Nanobody mutants against a MarR family regulator

The target was a MarR family EPS-associated transcriptional regulator from Betaproteobacteria.

Target sequence: MTPEEQASFRLLRAVQQHPEYSQRELAQAVGLSLGRTNYVLRALIEKGWVKIDRFMQSTEKVNKTAYILTPTGLHHRLMLTRNYINRKKQEYAALESELAVLLAEEGEGARSKPVTGFGGPTQQ

Starting nanobody, numbered sequentially along the chain: QVQLVESGGGLVQAGGSLRLSCAASRSLSSDYDMGWYRQAPGKQRELVADITYGGTGDYADSVKGRFTIARDNAKNTAYLQMNSLKPEDTAVYYCNALHADSIFDELWGQGTQVTVSS

All structures and effects on binding described here were predicted by computation, not measured.

1. H99N replaced a histidine in the binder's CDR3 loop whose backbone hydrogen-bonded to target Q23. The modelled interaction got weaker, and the starting design stayed. The mutant could not be placed reliably on the target, so no contacts were available to explain the loss.

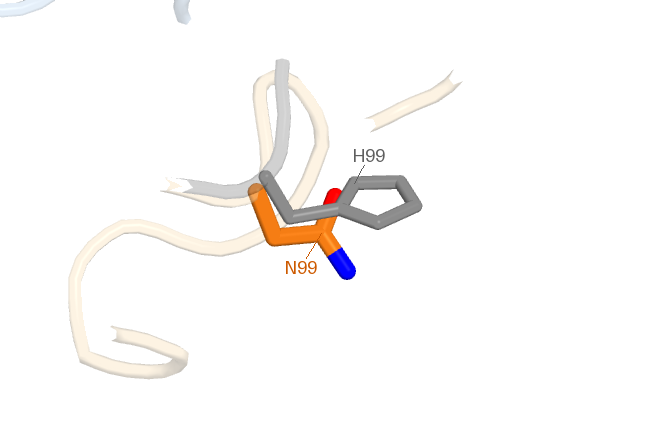
H99N, with the old side chain gray and the new one orange; target residues, blue in close-ups, are too distant to be drawn here. Each close-up shows one of several predicted models, with close polar atoms joined by dashes; the text counts only contacts that most of the models share.

2. D50Y swapped a CDR2 aspartate that hydrogen-bonded to target S33 and the backbone of target G35. This mutant was far inferior to the starting design by the score. Its position on the target was uncertain, but a bulky ring probably could not fit where the short carboxylate had bonded.

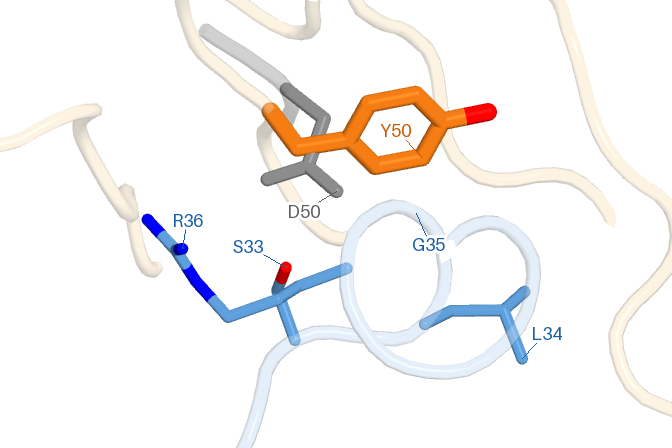
D50Y with target S33, L34, G35 and R36.

3. A100G removed the methyl group of a CDR3 alanine that lay against target R24 and shared a backbone hydrogen bond with it. The modelled interaction got stronger, making this the best design so far. G100 bonded to the backbones of both Q23 and R24 on the target, and the backbone of binder D31 also reached R24, although binder D101 lost its bond to target S22. Glycine may have let the two main chains settle closer together.

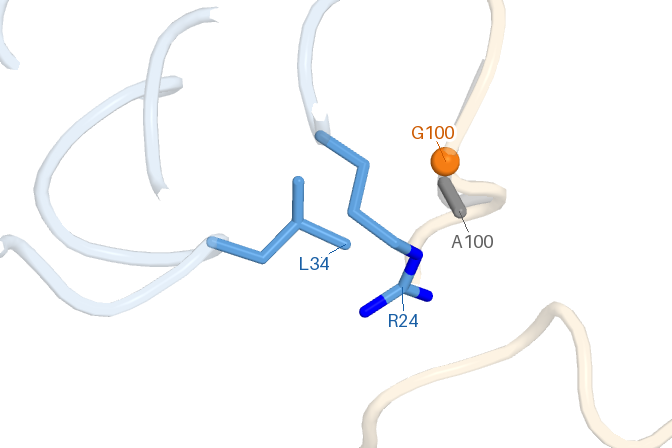
A100G with target R24 and L34.

4. S102N, made on the A100G design, changed a CDR3 serine whose backbone hydrogen-bonded to target Q23. The modelled interaction was about the same, and the swap was not kept. N102 only grazed Q23, and binder I103 lost contact with target I52. The amide apparently found no useful partner in this arrangement.

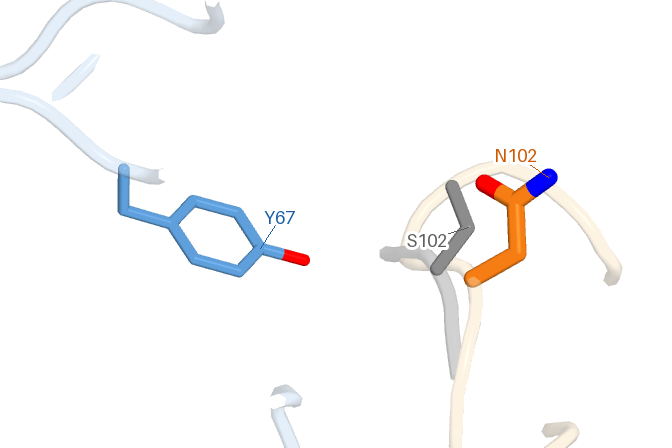
S102N with target Y67.

5. L98Y put tyrosine in place of a CDR3 leucine that rested against target L34 and N38. The modelled interaction became far weaker than in the best design so far. No dependable binding geometry emerged, so crowding by the longer, more rigid side chain was only a possible explanation.

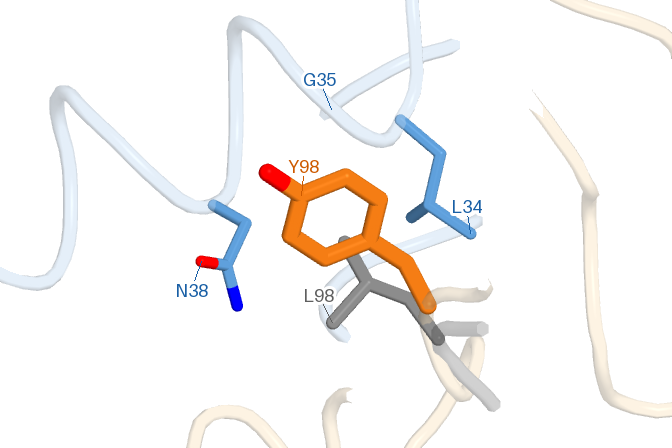
L98Y with target L34, G35 and N38.

6. H99L gave a nonpolar side chain to the binder position whose backbone bonded to target Q23. By the score, it was inferior to the A100G design. L99 made no consistent target contact, and binder G100 and D50 lost their bonds to the backbones of target Q23 and G35, respectively. Since asparagine had also done worse, the histidine may have helped to shape the loop.

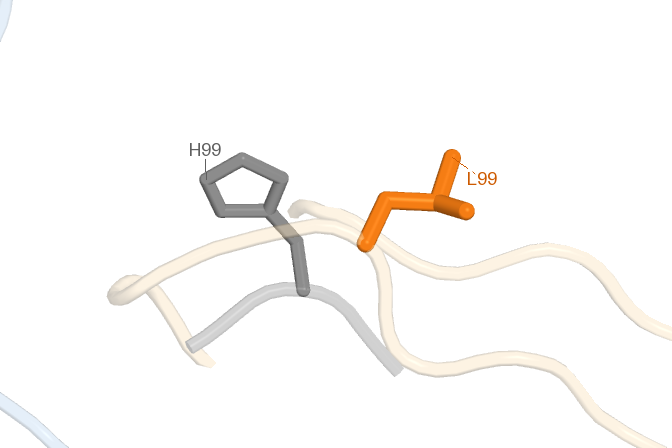
H99L, with no target residue near enough to be drawn.

7. F104M exchanged a CDR3 phenylalanine that leaned on target I52 for methionine. The score hardly moved, and phenylalanine stayed. M104 lay against target R54 instead, suggesting that a flexible hydrophobic side chain could trade one contact for another of similar value.

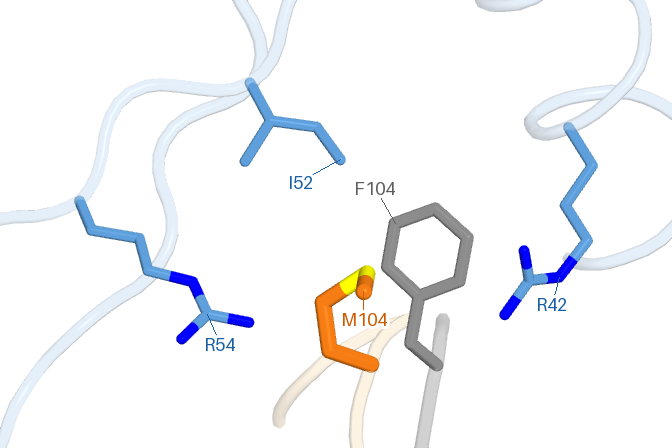
F104M with target R42, I52 and R54.

8. S30G removed a CDR1 side chain at a position that only brushed target R24. The modelled interaction got weaker than with A100G alone. G30 had no stable target contact, binder H99 lost its bond to target Q23, and binder L47 came away from target G35. Added flexibility in CDR1 may have unsettled the interface indirectly.

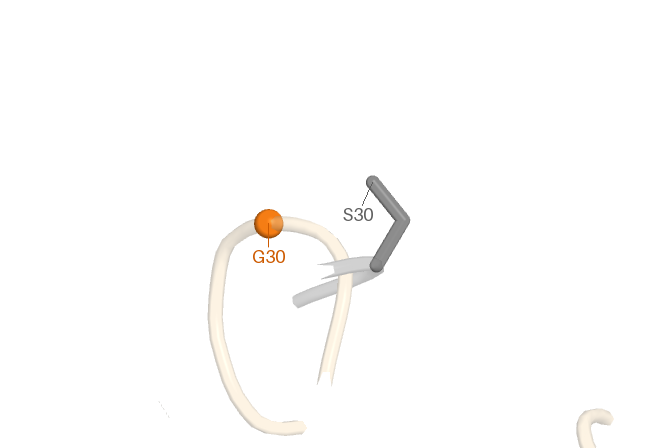
S30G, with the old binder laid onto the new pose and no target residue near enough to be drawn.

9. G100S added a side chain to the binder glycine that bonded to the backbones of target Q23 and R24. The mutant was inferior by the score, so glycine stayed. Like the original alanine, S100 pressed against R24 and bonded to its backbone but lacked the bond to Q23. Even a small side chain seemed to hinder the loop's approach.

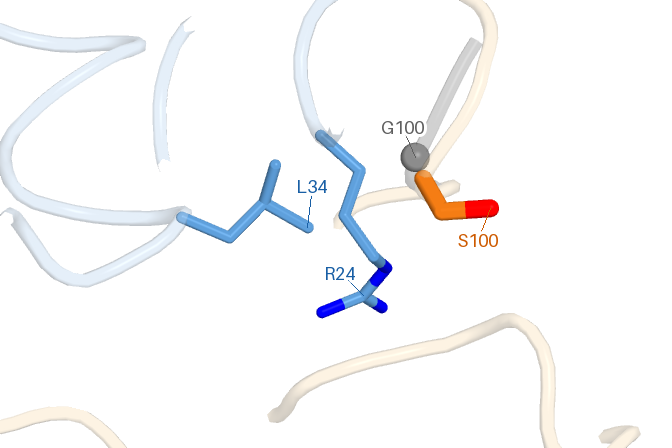
G100S with target R24 and L34.

10. D101E lengthened an acidic CDR3 residue whose backbone bonded to that of target Q23. The mutant was roughly level with the best design so far by the score and was not carried forward. E101 kept that bond and added a salt bridge to target K64. The cost of ordering two long, flexible side chains may have offset the new attraction.

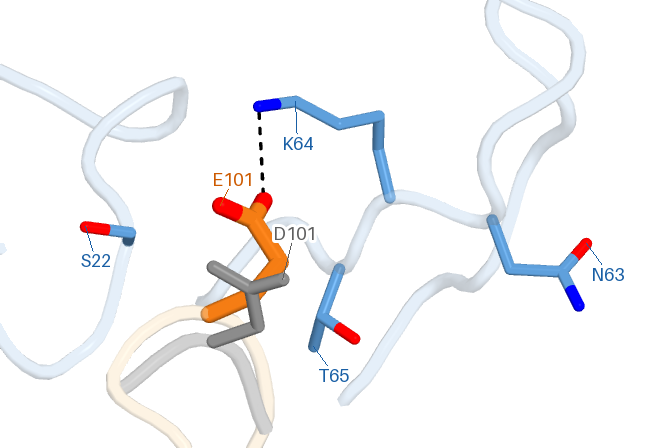
D101E with target S22, N63, K64 and T65.

11. D33A trimmed a CDR1 aspartate that formed a salt bridge with target R24 and touched target L34. Relative to the A100G design, the modelled interaction got weaker. A33 retained only the L34 contact. Binder D31 took up a salt bridge with R24, but this apparently could not make up for the original pairing and for contacts lost in CDR3.

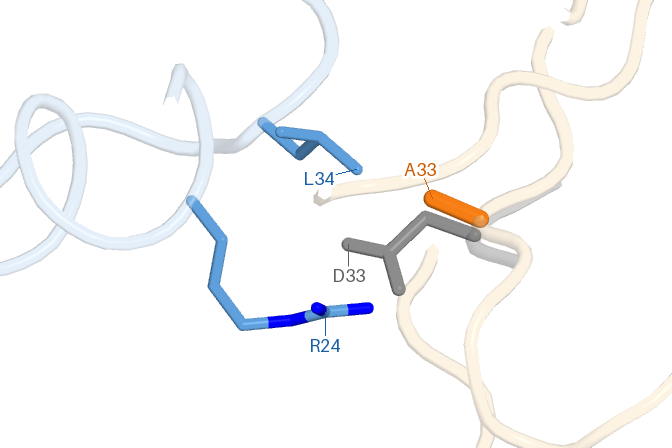
D33A with target R24 and L34.

12. I103H replaced a CDR3 isoleucine that sat among target Q23, L41, I52 and Y67, its backbone bonded to target R42 and Y67. The mutant was superior by the score, and A100G/I103H became the best design so far. H103 nestled against target R42, I52, T65 and Y67, hydrogen-bonding to Y67 and, through its backbone, to T65. Binder G100 and D101 gained bonds to target S22, and D101 paired with the T65 backbone, while the G100 bond to Q23 and the salt bridge from binder D58 to target R36 were lost. A ring able both to pack and to hydrogen-bond probably suited this partly polar patch.

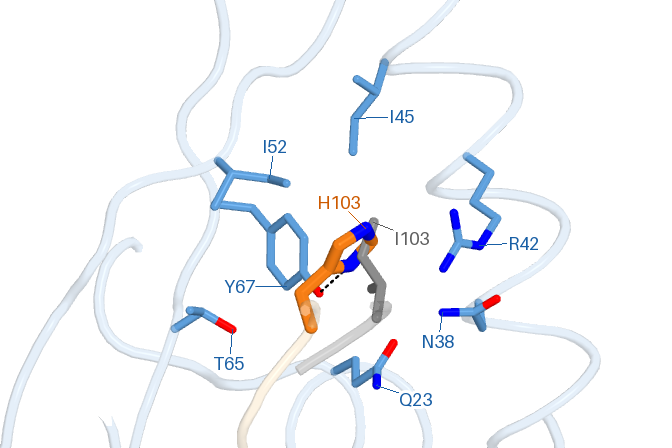
I103H with target Q23, N38, R42, I45, I52, T65 and Y67.

13. D101S shortened the binder aspartate that now hydrogen-bonded to target S22, touched target K64 and held target T65 through its backbone. The modelled interaction got weaker than in A100G/I103H. S101 made only glancing contact with S22, and binder H103 lost its bond to T65. Serine was probably too short to anchor this stretch of the loop.

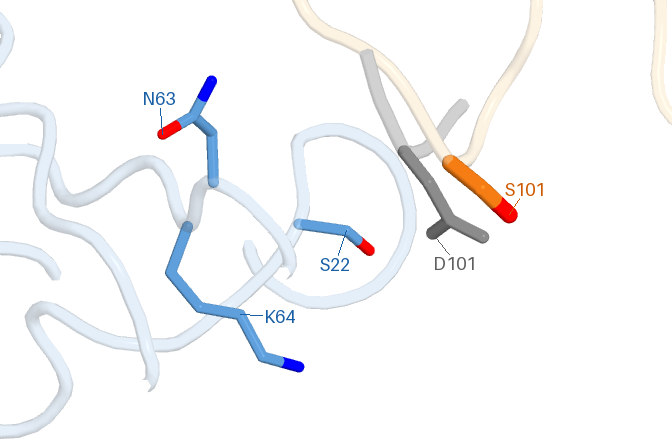
D101S with target S22, N63 and K64.

14. E106S changed a CDR3 glutamate that formed a salt bridge with target R42. The result was inferior by the score to the best design so far. S106 had no lasting target contact, and binder G100 and D101 lost their bonds to target S22. The charge pair likely helped to position the wider loop.

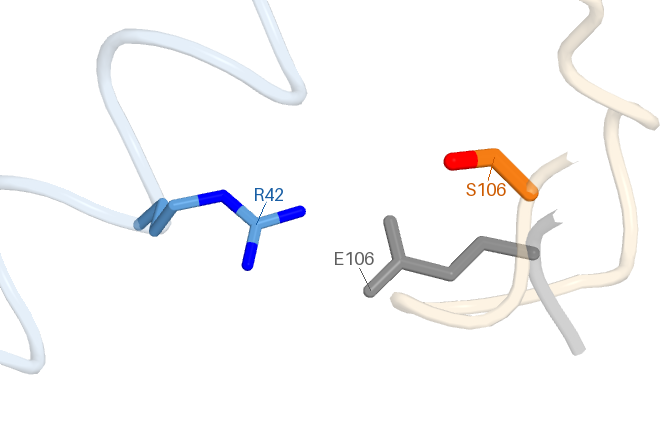
E106S with target R42.

15. S102N was made on A100G/I103H, where the binder serine lightly touched target Q23, V62, N63 and T65. The modelled interaction got stronger, and the swap joined the best design so far. N102 lay against N63 and hydrogen-bonded to its backbone. The same swap had been neutral before I103H, which suggested that the histidine had shifted the loop enough to bring a partner within the amide's reach.

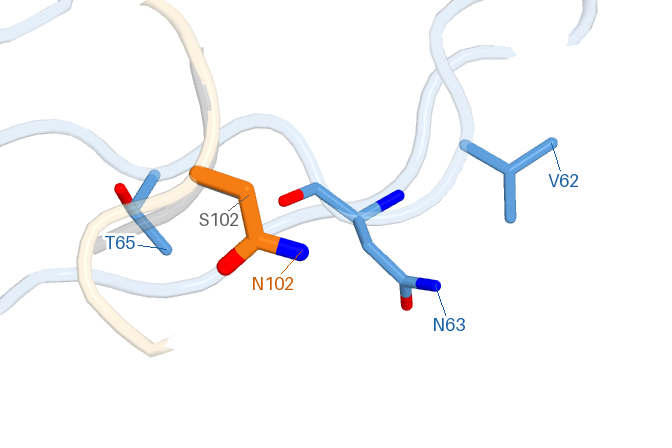
S102N with target V62, N63 and T65.

16. D33N put a neutral amide in place of the binder carboxylate that paired with target R24 and touched target L34. By the score, the mutant was inferior to A100G/S102N/I103H. N33 still touched L34, but the salt bridge was gone, as was the packing of binder N102 against target N63. Together with D33A, this pointed to a need for charge that a similar shape could not meet.

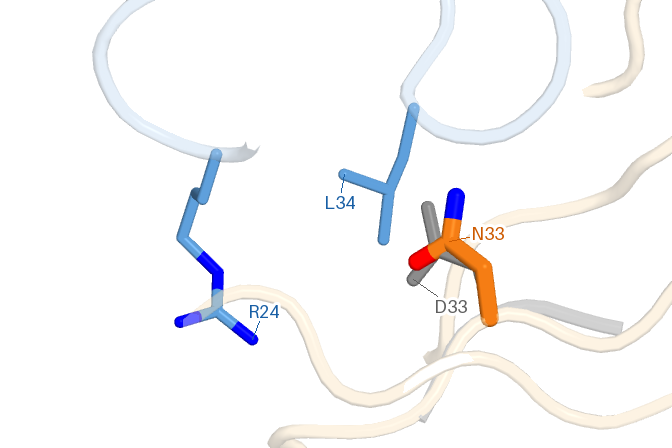
D33N with target R24 and L34.

17. D101N neutralised the binder aspartate that by now formed a salt bridge with target K61, alongside its bonds to target S22 and T65. The modelled interaction was essentially unchanged, and aspartate stayed. N101 lost the salt bridge but kept the hydrogen bonds. With glutamate tolerated earlier and serine not, reach and hydrogen bonding appeared to matter more here than charge.

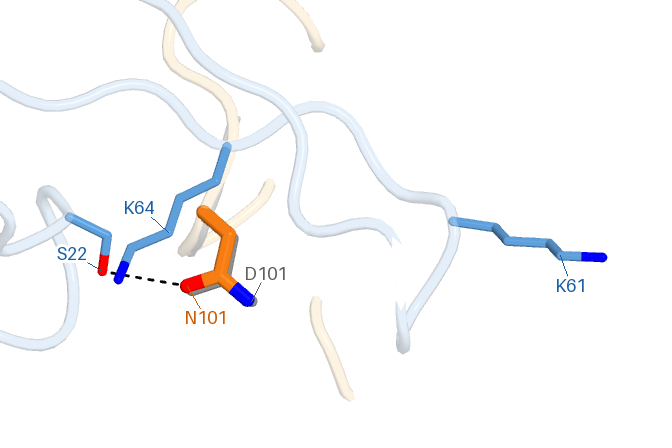
D101N with target S22, K61 and K64.

18. G100A returned a methyl group to the binder glycine whose backbone now bonded to target S22 and R24. The modelled interaction got weaker than in the best design so far. A100 rested on R24 and kept that backbone bond, but lost the one to S22, while binder D31 lost its bond to R24. The reshaped loop still seemed to have little room for a side chain here.

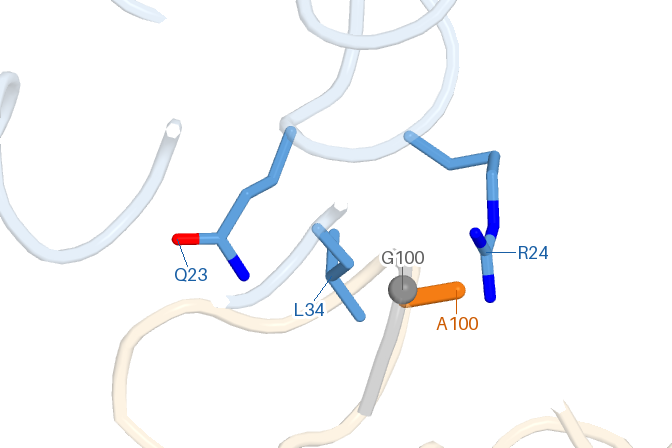
G100A with target Q23, R24 and L34.

The best design overall was A100G/S102N/I103H. It was far superior to the starting nanobody by the score, and its interface was predicted with confidence.

Final sequence: QVQLVESGGGLVQAGGSLRLSCAASRSLSSDYDMGWYRQAPGKQRELVADITYGGTGDYADSVKGRFTIARDNAKNTAYLQMNSLKPEDTAVYYCNALHGDNHFDELWGQGTQVTVSS

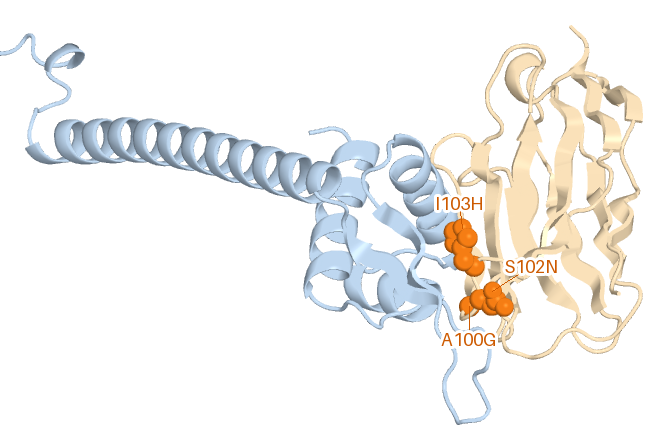
The whole final complex, with the target pale blue, the binder pale orange and the residues changed by A100G/S102N/I103H as orange spheres.

The predictions favored a binder whose CDR3 ran closely along target S22 to R24 and reached the surface around target N63, T65 and Y67. That called for glycine at binder position 100, a hydrogen-bonding side chain longer than serine at 101, and histidine at 103 to combine packing with polar contacts. Asparagine at 102 helped only once H103 was present. Leucine was preferred at 98 and histidine at 99, while 104 accepted either phenylalanine or methionine.

Around this core, the predictions favored acidic residues at binder positions 33 and 106, facing target R24 and R42, and a compact aspartate at 50 beside target S33 and G35. The binder changes to avoid were removing the charge at 33 or 106, introducing a bulky tyrosine at 50 or 98, adding a side chain at 100, shortening 101 to serine, and swaps such as S30G, H99N and H99L, at positions whose side chains seemed to matter indirectly.